# Designing a nanobody against a Mesorhizobium transcriptional regulator

The starting design is a nanobody of 116 residues that sits across several loops, some strands and a short helical stretch of its target, an FMN-binding negative transcriptional regulator from Mesorhizobium. All structures and outcomes here are computed, and none comes from an experiment.

Target sequence: MYTKPEFAPLSRDEVFGLIEAAAFATVVTAGPQGLVVSHLPFVLDRDRGPNGTLVSHLARANPHSALIAEGRETVAIFHGPHGYISPSWYPRNPVRDSAPTWNFAVVHCHGLPLPLDDRATARHLLQLVDVLEKDRDDRWRMRELGPGGMERRIPHIIGFDMPIGQIQDGAG

Starting nanobody: QVQLVESGGGLVQPRGSLRLSCAASGFDSSYKGMSWYRQAPGKEREMVSTILLDDGRTNYSDSVKGRFTISRDNAKNTVYLHMNSLKPEDTAVYYCNARSYSDSPWGQGTQVTVSS

Structure prediction before any mutation:
């Protein structure tokens, strides 16, 4: 990943904060027939492994699930805030000779994922809802699905985690 | 350069056992996983088992769960596949595969034949 030399790398806390604030990632896995891409929500477990562990789930019907079950090379890409900067916004440069640019922050988390069992998948789903709903006034809870609500969902999904092996970060 | 050499294949009777070995040379800390795959004649290569090297977590295909065990010996840079209760449908060439974030080299394979 390329970053401009004048931008400092993110601290570990800034990296983790970006992952948690984005919560949603583009996931790319190298398969035998090429790259497979999904877009998935994540929870970060900061305390598991030296670089933390990402936890997510996807539909069992998604062909990506088989590659995750194999433990294939995977990257989760988290985007932070970004924005276009027009050269016209520089009032102290009247010749307007600066090229347009984009401010951005991005984190790539590389690892090998493995599936979770049903109990761990259920725990992940509860944690994901808690994280996503925590700042809302009238929070939705998983128990609002009624008795057996979680159990009806589990057969259709596969949970997985990915200990983060390598982090690449950049800010523009 | 990582090189992977499988051994331990052979002819075995049904319900028998074998232990496959995958010896790795040139292995460094960038490799985070080891897998066994197999390919029967006329079929696509399929995953059998994977082990993550940092924490030792494993996964198995449904067809081998409860019969096969993947393990590792860090001192020898060797991964094993302990195969029990073998069936004729386990007949295949078994391949070792190492994984890093940029490279996934394969071994040359070892033949396992389960005859009735």
């Amino acid at each position: 990943m390329y970053t401009k030399p004048e931008f400092a790398p993110l601290s570990r806390d800034e990296v983790f904060g970006l992952i948690e604030a984005a919560a949603f990632a583009t996931v790319v896995t190298a398969g035998p027939q090429g790259l497979v891409v999904s877009h998935l929500p994540f929870v970060l477990d900061r305390d598991r492994g030296p670089n933390g562990t990402l936890v997510s789930h996807l539909a069992r019907a998604n062909p990506h699930s088989a590659l995750i079950a194999e433990g294939r090379e995977t990257v989760a890409i988290f985007h932070g805030p970004h924005g276009y900067i027009s050269p016209s916004w520089y009032p102290r440069n009247p010749v307007r000779d600066s090229a347009p640019t984009w401010n951005f922050a991005v984190v790539h988390c590389h690892g090998l994922p493995l599936p979770l069992d049903d109990r761990a998948t259920a725990r992940h789903l509860l944690q994901l809802v808690d994280v996503l709903e925590k700042d809302r006034d009238d929070r939705w809870r998983m128990r609002e699905l009624g008795p057996g609500g979680m159990e009806r969902r589990i057969p259709h999904i596969i949970g997985f985690d990915m200990p983060i092996g390598q982090i690449q970060d950049g800010a523009g | 350069q990582v090189q992977l050499v499988e051994s331990g294949g052979g002819l075995v009777q049904p319900r028998g056992s074998l232990r496959l070995s995958c010896a790795a040379s040139g292995f460094d800390s960038s490799y985070k996983g080891m897998s066994w795959y197999r390919q029967a004649p006329g079929k696509e290569r399929e995953m059998v088992s994977t082990i993550l090297l940092d924490d030792g977590r494993t996964n198995y295909s449904d067809s081998v769960k409860g019969r096969f065990t993947i393990s590792r010996d860090n001192a020898k840079n060797t991964v094993y596949l302990h195969m029990n209760s073998l069936k004729p449908e386990d007949t295949a060439v078994y391949y070792c595969n190492a994984r890093s974030y940029s490279d996934s080299p394969w071994g040359q394979g070892t033949q396992v034949t389960v005859s009735s």

Residues are numbered sequentially along each chain, without an antibody numbering scheme. The binder's Y37, M47 and T50 gather around target E70. CDR2 lies over target L112, L114 and P115 and reaches D161, while CDR3 covers target G71 to E73 and the strand residues H110, G111, G165 and Q166.

## CDR2 and the surface around target D161

We begin with R57Y, which, when introduced into this binder, is predicted to impair binding severely. Binder R57 forms a salt bridge with target D161, hydrogen-bonds to the P115 backbone and packs against L114, although it lies near the like-charged R48. The variant has no reliable placement, plausibly because neutral tyrosine cannot supply the salt bridge.

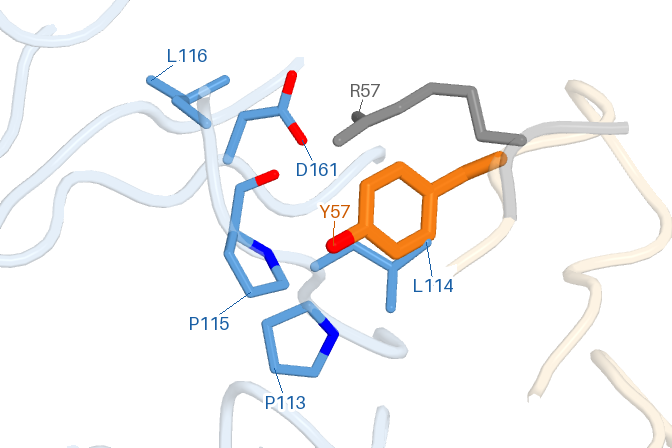
R57Y, overlaid on the earlier pose near target L114, P115 and D161, with the old side chain gray, the new one orange and target residues blue. In every panel, a dashed line is a polar contact in that particular model; the description keeps to bonds found in a majority of the models.

With L52V and Y101S, the binder is predicted to bind far less readily. Binder L52 rests on target L112 and L114, and Y101 covers H110, G111, G165 and Q166. Both new side chains are smaller and may leave gaps, but the model finds no dependable pose, and we cannot separate their effects.

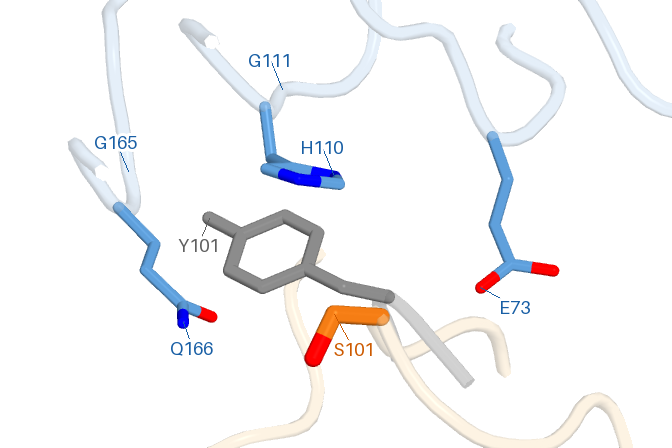
Y101S, overlaid on the earlier pose beside target H110, G111, G165 and Q166.

Once L52R and S102G are introduced, the modelled interaction strengthens. Binder R52 keeps leucine's contacts with target L112 and L114, reaches P163, hydrogen-bonds to the L112 and D161 backbones and forms a salt bridge with D161. Arginine suits such a site, with a hydrocarbon stem for the leucines and a charged tip for the aspartate.

Binder position 102 makes no lasting contact before or after, so R52 is the likelier cause, though it is not tested alone. There are apparent costs: binder R57 stops packing against target L114, and binder D55 now lies near the like-charged D161. Both replacements carry forward into the best design so far.

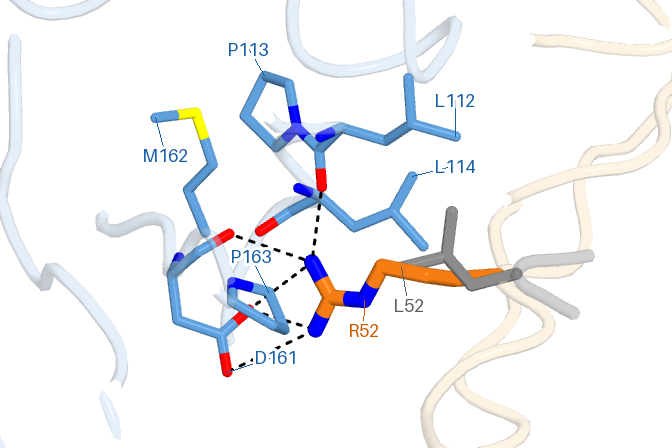
L52R among target L112, L114, D161 and P163.

## Around target E70 and L112

It seems that G33I, R99S and S100F, placed together in the best design so far, are highly unfavorable to predicted binding. Binder R99 hydrogen-bonds to the target E70 backbone and lies against R72 and L112, whereas G33 and S100 only graze target L112 and E73, respectively. No convincing pose emerges. Lost reach at 99 or added bulk at the other positions could be responsible.

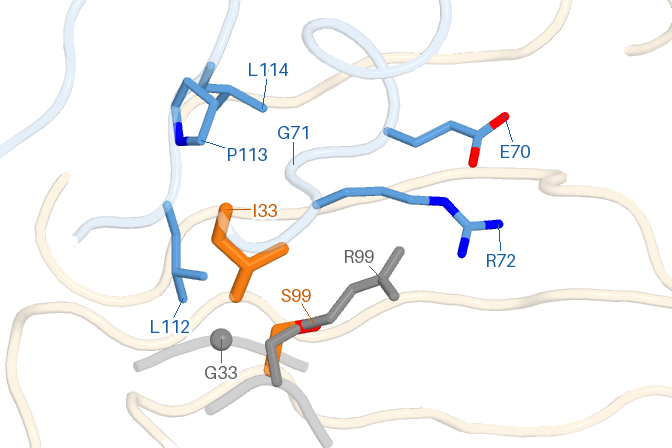
R99S and G33I near target E70, G71, R72 and L112.

In this model, S35G appears to leave the binder much worse at binding the target, with no settled pose. Binder S35 only brushes target E70, so its contacts do not explain the loss. Glycine might loosen the nanobody's own structure here.

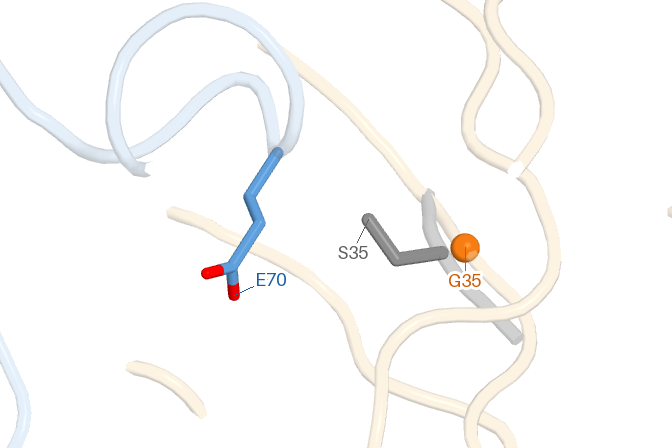
S35G, overlaid on the earlier pose next to target E70.

Bearing R52P, the binder is expected to bind far less strongly. Proline keeps none of R52's contacts with target L112, L114, D161 and P163, and binder T50 loses its hold on target E70. Binder R99 gains hydrogen bonds to the target L112 and P113 backbones, and D55 no longer sits close to target D161, but these changes do not compensate. The result supports a role for R52, although proline may also distort CDR2.

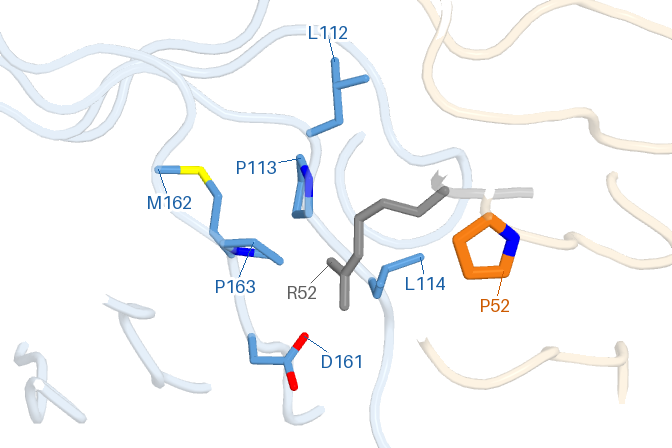
R52P beside target L112, L114, D161 and P163.

When introduced together, R99Y and G102F sharply impair predicted binding. Tyrosine removes the positive charge near target R72, but replaces the flexible side chain that reaches the E70 backbone. Phenylalanine adds bulk where binder G102 has no regular contact. Either ring might crowd CDR3, though without a trustworthy pose that remains a guess.

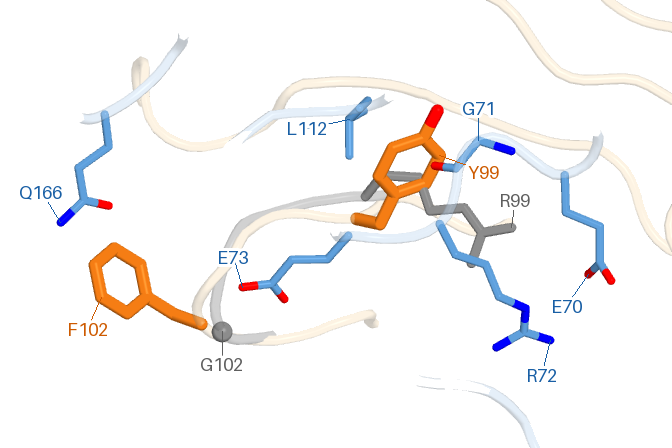
R99Y and G102F, overlaid on the earlier pose near target E70, R72, E73 and L112.

## The target strands and the neighboring leucines

With Y101R, the binder is predicted to bind much less readily, and its placement becomes uncertain. Binder Y101 lies across target H110, G111, G165 and Q166. Glycines leave the backbone exposed for a side chain to rest on, and this shallow surface probably suits a nonpolar group better than a charged one.

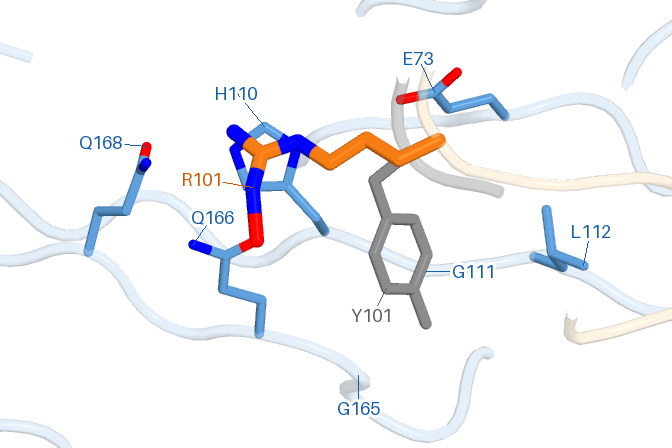
Y101R near target H110, G111, G165 and Q166.

Once R57H is introduced, the computed interaction weakens greatly, and no clear pose remains. Histidine is shorter than arginine and mostly uncharged, so it is a poor substitute for bonding to both target D161 and the P115 backbone. Together with R57Y, this suggests that binder position 57 needs both reach and charge.

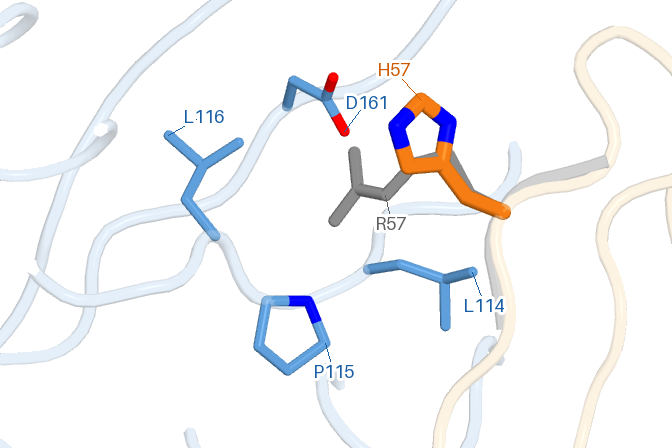
R57H, overlaid on the earlier pose near target P115 and D161.

The pair K32S and R52K seems very unfavorable to predicted binding. Serine shortens the side chain that binder K32 lays against target L112. Lysine retains the charge at 52 but lacks arginine's broad hydrogen-bonding tip, which engages target D161 and the L112 backbone. The model cannot place the variant reliably, and either replacement could be the reason.

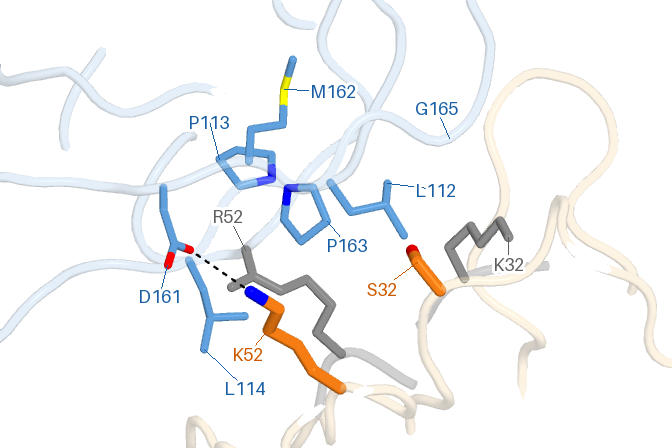
R52K and K32S near target L112, L114, D161 and P163.

In this model, T58W, R99Y and Y101H leave the binder far worse at binding, without a credible pose. Tryptophan adds a large ring where binder T58 just skims target L114. Histidine offers the strands under Y101 a smaller, more polar ring, and tyrosine again displaces R99 from beside target E70 and R72. R99Y has now featured in two heavy predicted losses, but never alone.

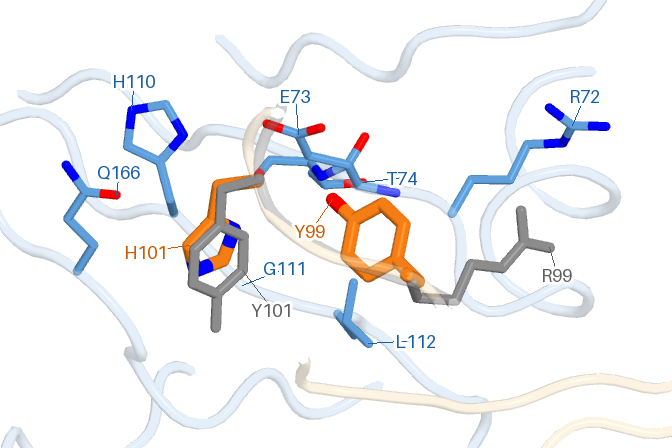
R99Y and Y101H, overlaid on the earlier pose near target R72, H110, G111 and L112.

## Charge and packing from target D161 to G71

Bearing G33E, R57Y and R99A, the binder is predicted to bind less strongly, and it adopts a different pose. Binder E33 leaves the edge of target L112 to form a salt bridge with R48, but also approaches the like-charged D161. Y57 gives up the D161 salt bridge, instead hydrogen-bonding to the target A69 backbone and resting on L114 and P115. A99 loses arginine's contacts and merely grazes target G49. New contacts, then, need not make up for a lost arrangement.

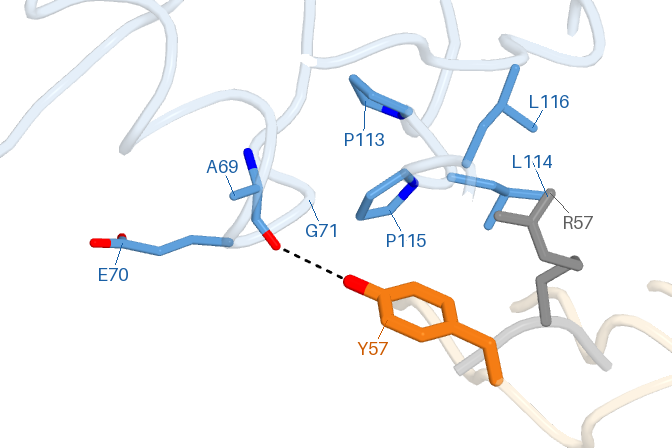
R57Y near target A69, L114 and P115.

When introduced together, R52T and D54I are predicted to impair binding heavily, leaving no well-defined pose. Threonine is neutral and probably too short to span target L112, L114, D161 and P163 as binder R52 does. Binder D54 has only a glancing contact with P163, so R52T is the more obvious suspect, though D54I may contribute.

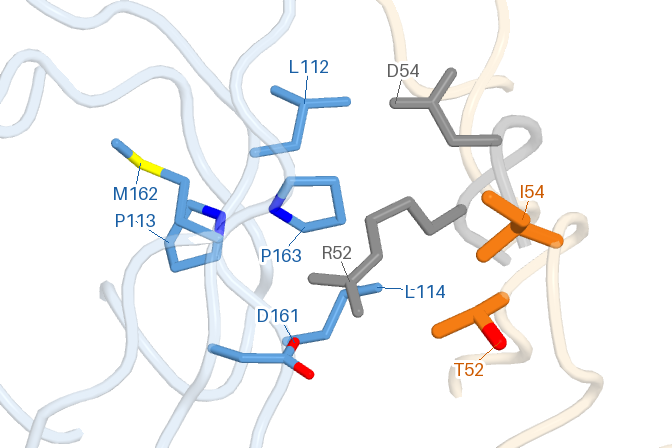
R52T and D54I near target L112, L114, D161 and P163.

With R99K, the binder is predicted to bind more readily. Lysine keeps the contact with target L112 and packs against G71 in place of R72, while binder T50 gains contact with target L114. The hydrogen bond to the E70 backbone drops out, and the like charge of R72 is still close, so the contacts explain the gain only partly. The slimmer side chain may simply fit better. K99 joins the best design so far.

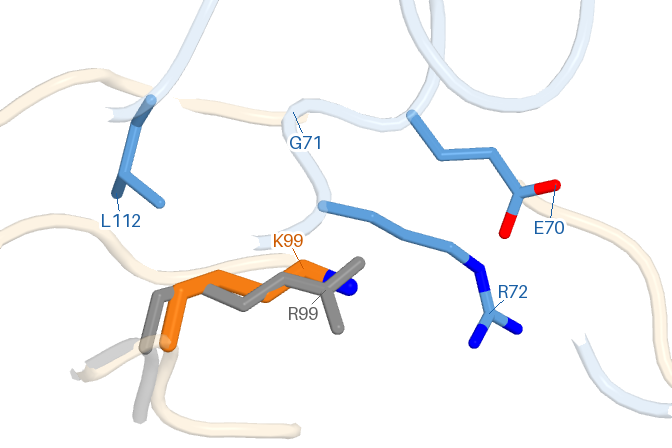
R99K among target E70, G71, R72 and L112.

Once G33L, N59Y and Y101L are introduced, the modelled interaction strengthens. Binder L33 packs against target G71 and L112, where glycine offered almost nothing. Y59 trades asparagine's hydrogen bond to the target A69 backbone for packing on A69, and still touches P115. L101 keeps tyrosine's contacts with target E73, H110, G111 and G165, and exchanges Q166 for L112.

Elsewhere, binder R57 regains its packing against target L114 and hydrogen-bonds to that residue's backbone. Binder Y37 and T50 lose some contact with target E70, and R52 loses its bond to the L112 backbone and lies near target R48. Better nonpolar coverage plausibly outweighs these costs, though no single replacement can take the credit. All three are kept.

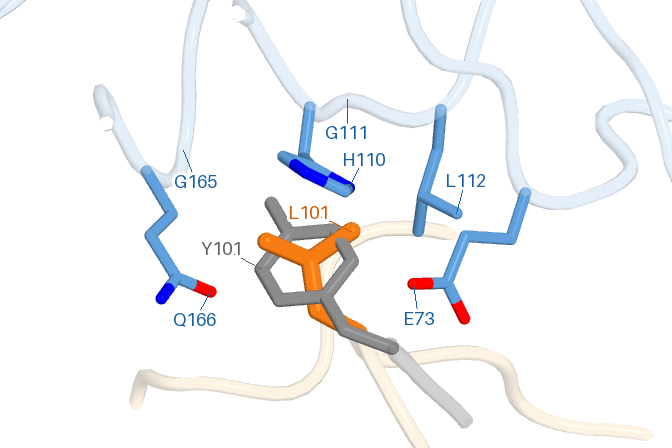
Y101L beside target E73, H110, G111, L112 and G165.

## What the target wants from a binder

The best design overall carries G33L, L52R, N59Y, R99K, Y101L and S102G. Its predicted binding is far better than the starting design's, and its interface is modelled with confidence.

Final nanobody: QVQLVESGGGLVQPRGSLRLSCAASGFDSSYKLMSWYRQAPGKEREMVSTIRLDDGRTYYSDSVKGRFTISRDNAKNTVYLHMNSLKPEDTAVYYCNAKSLGDSPWGQGTQVTVSS

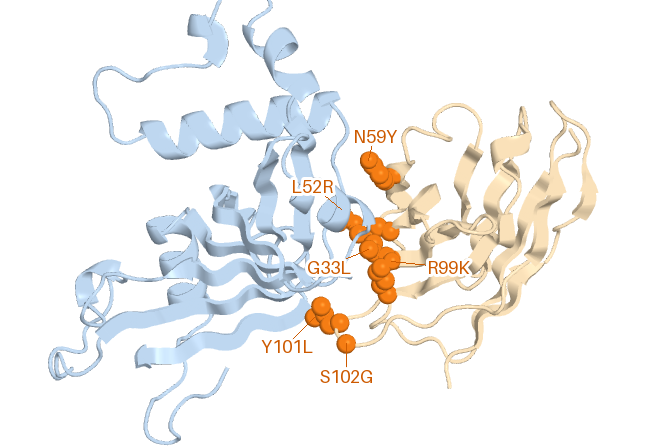
The whole final complex, with the target pale blue, the binder pale orange and side chains that differ from the start as orange spheres.

The predictions favor arginines at binder positions 52 and 57, both pairing with target D161 and lying against L114. They also favor close packing around target L112, provided by binder K32, L33 and L101, with Y59 covering target A69 and P115. Position 101 appears to suit a sizable, largely nonpolar side chain, and position 99 a long, flexible one, with lysine preferred to arginine. In the final model, binder Y37 hydrogen-bonds to target E70, K99 reaches the E70 backbone, and the backbone of G102 bonds to target E73.

The replacements to avoid, on these predictions, are neutral rings at 57, proline at 52, arginine at 101 and glycine at 35. Other changes away from R52, and small or aromatic residues at 99, also look unpromising, though they are tested only in combination.